User: The target is the ATP synthase epsilon chain of a Bacillota bacterium, possibly just one domain of it: MGSLRLRIVTPHQELLDDNVEMVILPGSEGELGVYPGHIPLVTTLRDGEIQAGKGEKERRFRVSGSWAKISSEQVIVLAREAELLDGVNR

The starting design is a 92-residue minibinder: SEIVYIERPPLSGLSKEAQEAFDEIFFTIFGENIVDVKIDEKGNWVFALEVTKEELERKKKILEELAKENPELAEAIKKLIEFIDKAIEKLQ

Predicted complex (target, then binder):
Amino acid sequence: MGSLRLRIVTPHQELLDDNVEMVILPGSEGELGVYPGHIPLVTTLRDGEIQAGKGEKERRFRVSGSWAKISSEQVIVLAREAELLDGVNR
Amino acid sequence: SEIVYIERPPLSGLSKEAQEAFDEIFFTIFGENIVDVKIDEKGNWVFALEVTKEELERKKKILEELAKENPELAEAIKKLIEFIDKAIEKLQ
């Protein structure tokens, strides 16, 4: 229903700054799904993939050495390395 | 509260473990204060932090206690305290 502002930032560039319906993060203890209204959370992420949005607008990013700051309307991912993955949206 | 802009400090003199500890502690204690992140012309993260001087001084005391209890973190914490002192200076 609402949207999240998702930012993915590395030391070299801001790889993404866009509104998405949801994001799936590679949490230390398993996949973490974030939708608008999520409780505040600051967490490390394991190396893995971020799924930004779903359906036709879905994008995937590989990240390593990363952290996420989650709030009700925004997710900021800080990553030592990140790249947009080419591929078929799922 | 006020918004201050501060570069992530250079960590090249620290071990990889200390650099990772710096980032983990930094994000833990300042994560909720980060309202923006920019990249400067040298490729460094510049944080926009929404803080008060009182809040910064309280975080500094917490870090000093953490270093006393965890000597292996002392180098990372020293860099964090330097960062806090710079933030306090900018609020003046």
């Amino acid at each position: 229903m609402g949207s999240l502002r998702l930012r993915i930032v590395t030391p070299h560039q801001e790889l993404l700054d866009d509104n998405v319906e949801m994001v799936i993060l590679p949490g230390s203890e398993g996949e973490l799904g974030v939708y608008p209204g999520h409780i505040p959370l600051v967490t490390t992420l394991r190396d893995g993939e971020i799924q930004a949005g779903k359906g036709e607008k879905e994008r995937r990013f590989r990240v390593s050495g990363s952290w996420a700051k989650i709030s009700s309307e925004q997710v900021i991912v800080l990553a030592r390395e990140a790249e947009l993955l080419d591929g078929v949206n799922r | 509260s006020e918004i201050v802009y501060i570069e992530r400090p250079p960590l090249s003199g620290l071990s990889k473990e200390a650099q990772e500890a710096f980032d983990e502690i930094f994000f833990t204690i300042f994560g909720e204060n980060i309202v923006d992140v920019k990249i400067d012309e040298k490729g460094n993260w510049v944080f926009a932090l929404e803080v008060t001087k009182e809040e910064l001084e309280r975080k500094k005391k917490i870090l000093e206690e953490l270093a006393k209890e965890n000597p292996e973190l002392a180098e990372a914490i020293k860099k964090l305290i330097e960062f806090i002192d710079k933030a306090i200076e900018k609020l003046q």

How does it sit?

Advisor: All structures and binding outcomes here come from computation, not experiment. The binder lays its first helix and its second and third strands against the target's strands. On the helix, D23 and F27 rest on the target's W67, with D23 also pairing with R80 and F27 reaching L78. The strands carry V37, I39, W45 and F47, which cover a patch around the target's V9, P11 and L78, while binder D36 forms a salt bridge with target R7.

User: What happens in the first trial, R8E with E20K?

Advisor: Binder R8, in a loop, sits near the target's like-charged R80, which helical E20 only grazes. The variant is expected to be a much stronger binder, and becomes the parent sequence. E8 forms a salt bridge with R80, while K20 makes no lasting contact. Relief of repulsion is a plausible cause, though the swaps are not tested separately.

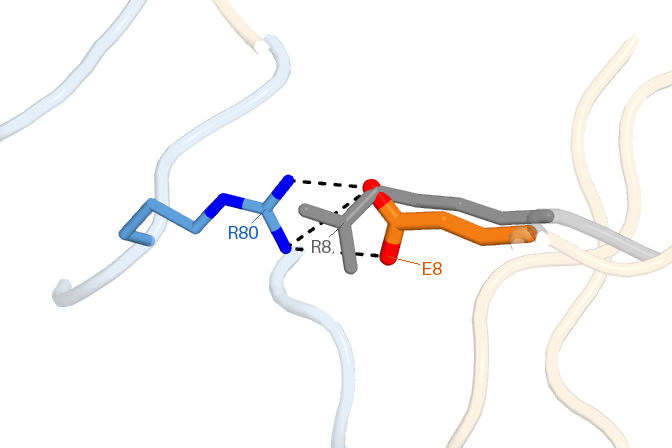
R8E beside the target's R80, with the old side chain gray, the new one orange and target residues blue. Here and below, any dashes link polar atoms that lie close in one sampled model; a bond that most other predictions lack is treated as absent in the text.

User: What about W45Y?

Advisor: Binder W45, on the third strand, covers the target's V9, T10, P11, L78, A79 and R80, and hydrogen-bonds to the T10 backbone. With tyrosine, the design is expected to be a far weaker binder. Y45 bonds to the V9 and A79 backbones instead and stops packing on A79 and R80. Its hydroxyl may suit this largely nonpolar patch poorly.

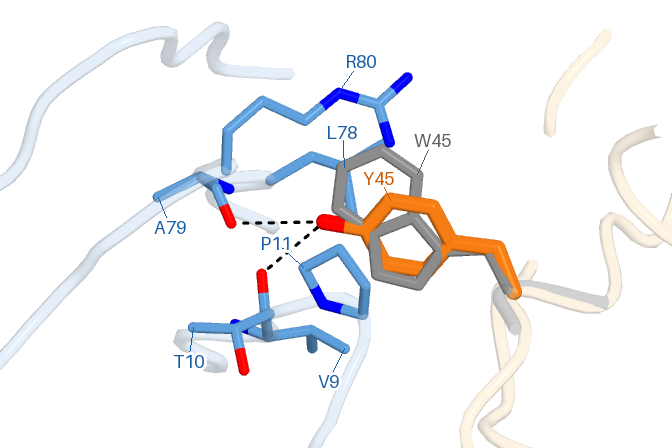
W45Y with the target's V9, T10, P11, L78, A79 and R80.

User: And D23E?

Advisor: Binder D23 lies against the target's W67 and pairs with R80. This variant is expected to be a much weaker binder. E23 keeps the salt bridge and leans on R80, but leaves W67. The charge is unchanged, so the extra length probably fits badly.

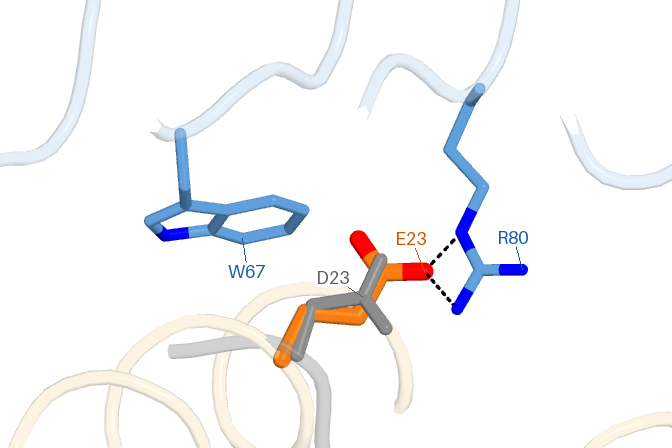
D23E with the target's W67 and R80.

User: How does E8Y fare?

Advisor: It replaces the binder's loop glutamate, which pairs with target R80. The design is expected to be about as strong a binder as the parent sequence, so E8 stays. Y8 hardly reaches R80. That suggests the salt bridge is dispensable, and that avoiding a positive charge here may matter more.

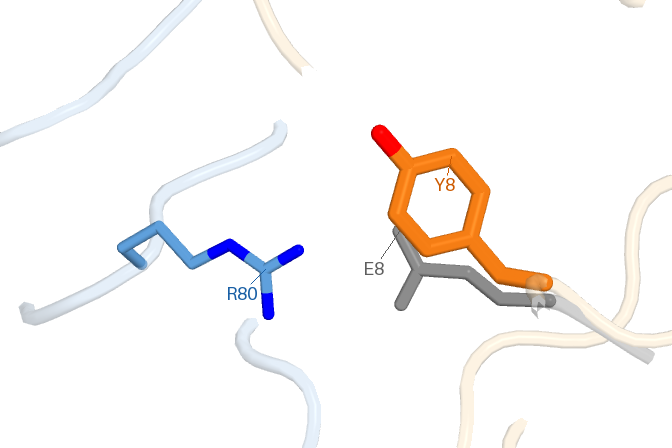
E8Y near the target's R80.

User: What do G43N and W45I do together?

Advisor: Both lie on the binder's third strand, where G43 skims the target's P11 and H12, and W45 spans the patch from V9 to R80. The result is expected to be a far weaker binder. No reliable bound arrangement emerges, so there are no new contacts to interpret, and neither swap can be singled out.

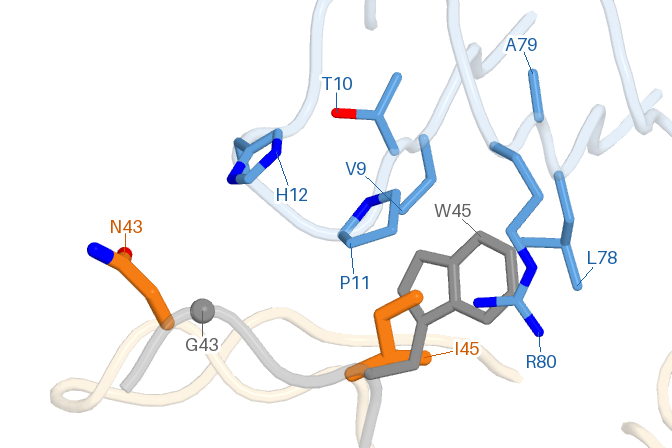
W45I and G43N with the target's V9 through H12 and L78 through R80.

User: And E8M with D23F?

Advisor: Both binder acids pair with the target's R80, and D23 also touches W67. A much weaker binder is expected. Neither new side chain holds a contact, and binder W45 slips off A79. Since E8 can be replaced on its own, suspicion falls on losing D23, or on leaving R80 without either acid.

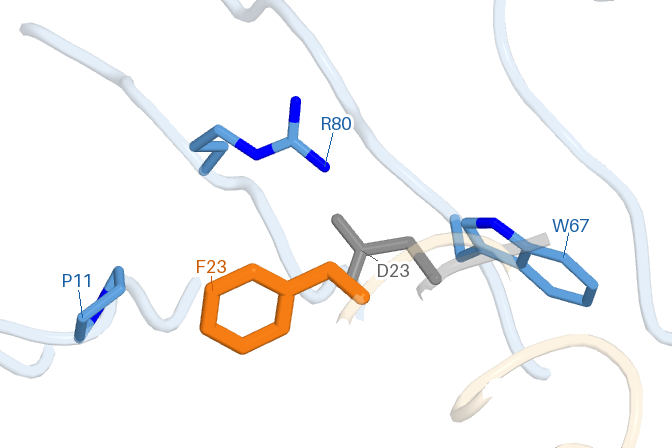
D23F with the target's P11, W67 and R80.

User: What comes of F27A?

Advisor: Binder F27 extends from the first helix onto the target's W67 and L78. The alanine version is expected to be a much stronger binder, and takes over as the parent sequence. A27 still touches W67, binder F26 and I34 now join it there, and F47 rests on L78. The bulky ring probably kept its neighbors from settling against the target.

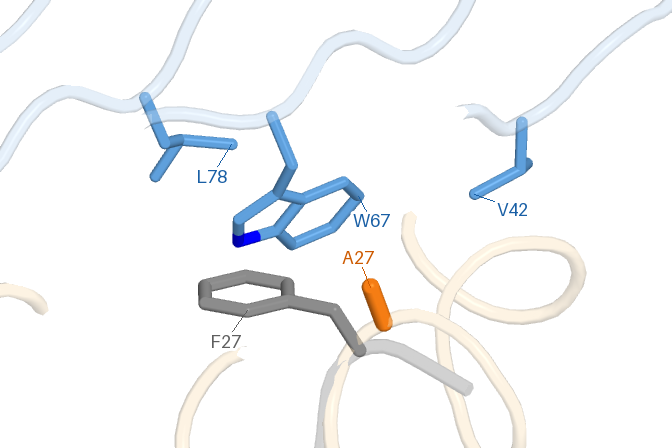
F27A with the target's V42, W67 and L78.

User: What about L11I?

Advisor: Binder L11 is a loop residue in only glancing contact with target R80. This is expected to be neither a stronger nor a weaker binder, and L11 is kept. Isoleucine stays equally marginal, so its different branching probably has little to act on.

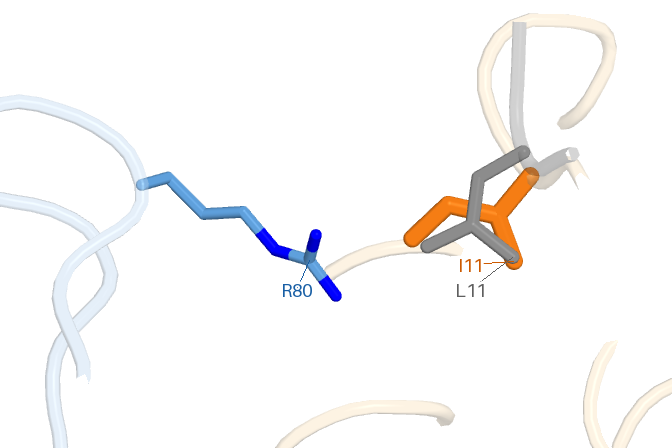
L11I near the target's R80.

User: How about E24A with G31Y?

Advisor: On the binder's first helix, E24 brushes the target's T44, and G31 lies just within reach of V42, W67 and K69. The pair is expected to give a far weaker binder. A24 remains peripheral. Y31 packs on V42 and makes a backbone hydrogen bond to K69, but binder V37 loses V9. The large ring may nudge the binder out of place, though E24A could contribute.

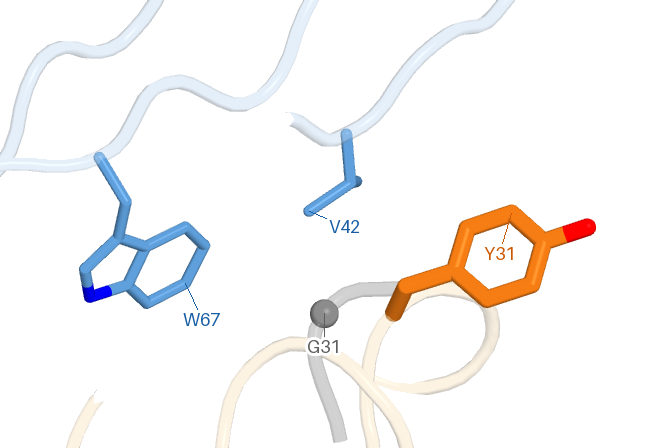
G31Y with the target's V42 and W67.

User: And E24Q with F26R?

Advisor: Binder E24 again only brushes target T44, while F26 rests on W67. This design is expected to be a much weaker binder. Q24 changes little, but R26 gives up W67 and brings a positive charge near R80. Lost aromatic packing plus repulsion is the likely explanation, although F26R is not isolated.

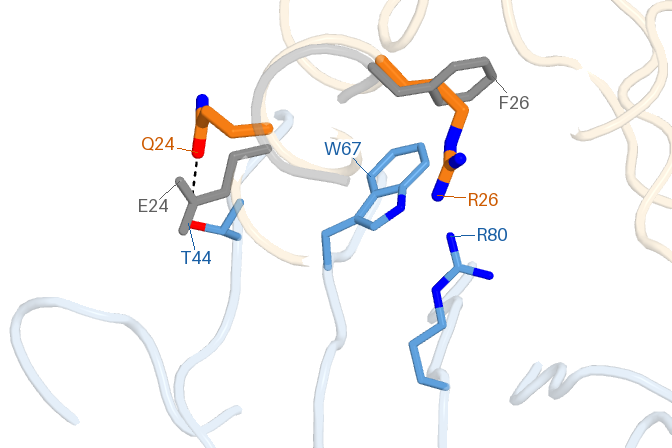
F26R and E24Q with the target's T44, W67 and R80.

User: What does L11V do?

Advisor: It shortens the binder leucine that grazes target R80. An equally strong binder is expected, more or less, and the parent sequence stands. V11 grazes R80 too, suggesting that the shape of a nonpolar side chain matters little at this edge.

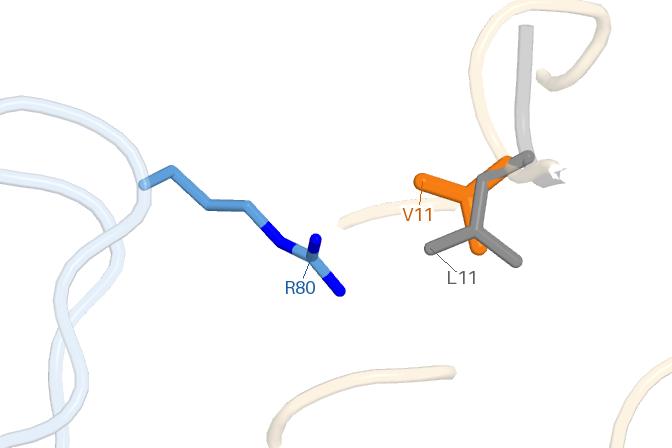
L11V near the target's R80.

User: What about W45L?

Advisor: Binder W45 still provides broad cover from the target's V9 to R80, along with the bond to T10. The variant is expected to be a binder of similar strength, so tryptophan stays. L45 touches only P11, and binder I39 loses V9 and P11. The contacts do not explain why so much can go at no evident cost. Size alone seems not to decide this position, though the parent sequence has changed since the tyrosine trial.

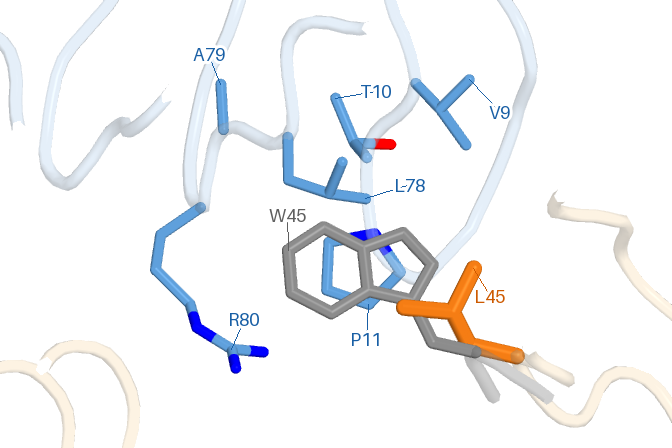
W45L with the target's V9, T10, P11, L78, A79 and R80.

User: How do I34L and I39P turn out?

Advisor: Binder I34, in a loop, touches the target's W67 and bonds to K69 through the backbone. I39, on the second strand, covers V9, P11, H12 and Q13. Together the swaps are expected to make a stronger binder, which becomes the parent sequence. L34 keeps those contacts and adds L78, while P39 keeps all but V9. Leucine may fill the nonpolar space better, and proline may stiffen the backbone, but their shares are unknown.

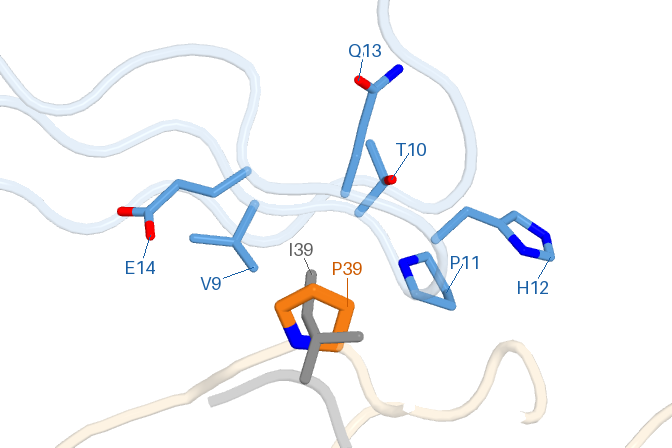
I39P with the target's V9, T10, P11, H12, Q13 and E14.

User: And L11K with L34H?

Advisor: Binder L11 sits at the fringe of target R80, and L34 lies across W67 and L78. The design is expected to be a far weaker binder. K11 puts a like charge near R80, while H34 keeps the K69 backbone bond but trades W67 and L78 for I76. Repulsion, lost nonpolar packing or both could be responsible.

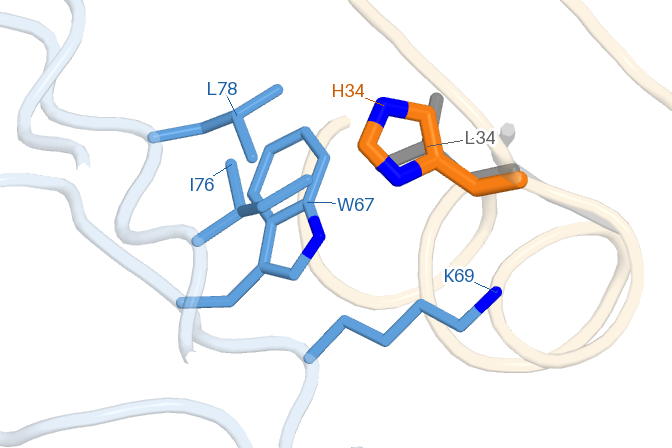
L34H with the target's W67, K69, I76 and L78.

User: What happens with E8Q and D23E?

Advisor: Both binder residues form salt bridges with the target's R80. A weaker binder is expected. Q8 makes a hydrogen bond to R80 instead, and E23 presses against it while keeping its bridge. D23E was unfavorable alone in an earlier parent sequence, making it the likelier cause, though E8Q may add to it.

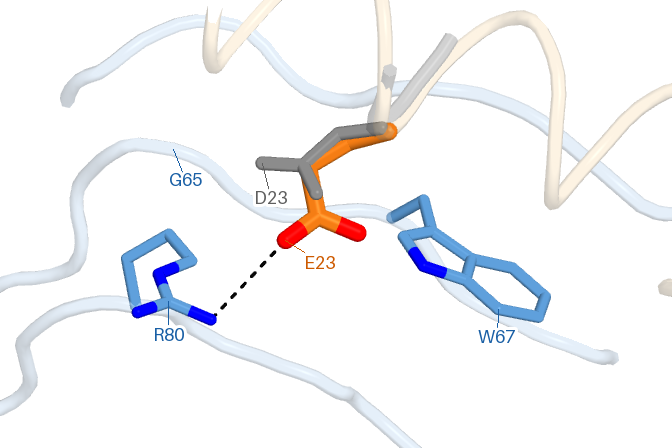
D23E with the target's G65, W67 and R80.

User: And L34Q with D36A?

Advisor: Binder L34 covers the target's W67 and L78, and D36, on the second strand, pairs with R7. This variant is expected to be a much weaker binder. Q34 retains only the K69 backbone bond, and A36 has no stable contact. Losing either the packing or the salt bridge could account for it.

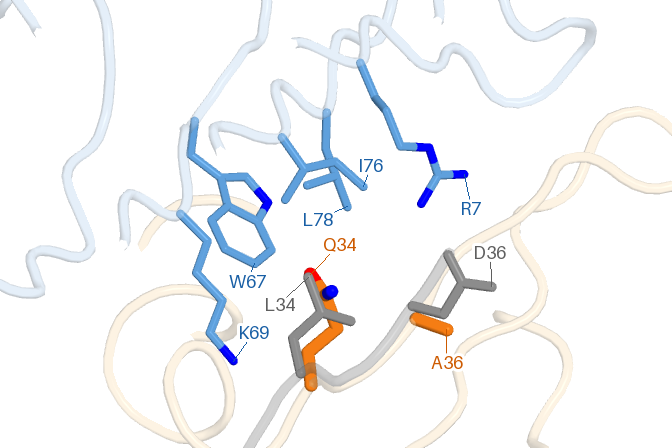
L34Q and D36A with the target's R7, W67, K69, I76 and L78.

User: Which design comes out best overall?

Advisor: The one carrying R8E, E20K, F27A, I34L and I39P. It has a confidently predicted interface and is expected to be a much stronger binder than the start.

Its sequence is: SEIVYIEEPPLSGLSKEAQKAFDEIFATIFGENLVDVKPDEKGNWVFALEVTKEELERKKKILEELAKENPELAEAIKKLIEFIDKAIEKLQ

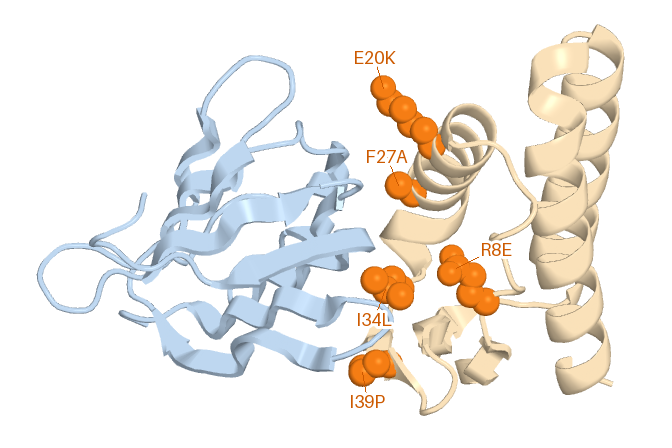
The final complex, with the target pale blue, the binder pale orange and side chains that differ from the start as orange spheres.

User: So what does this target want from a binder?

Advisor: The predictions favor a snug nonpolar cover over the target's W67 and L78, with acids facing the flanking arginines. On the binder, that means a small residue at 27, aromatic F26 on W67, and leucine at 34, supported by V37 and F47. Near target R80, they favor the short aspartate at binder position 23, while position 8 accepts glutamate or tyrosine. Binder D36 pairs with target R7, and backbone hydrogen bonds hold R7 and K69.

Around the target's P11, the best design uses P39 and W45, with leucine tolerated at 45 and tyrosine disfavored. Binder position 11 accepts leucine, isoleucine or valine.

The predictions argue against a large ring at 27 and a longer acid at 23. Less certainly, since these swaps come in pairs, they disfavor bulk at 31, polar side chains at 34, and positive charges near the target's R80 at binder positions 8, 11 or 26.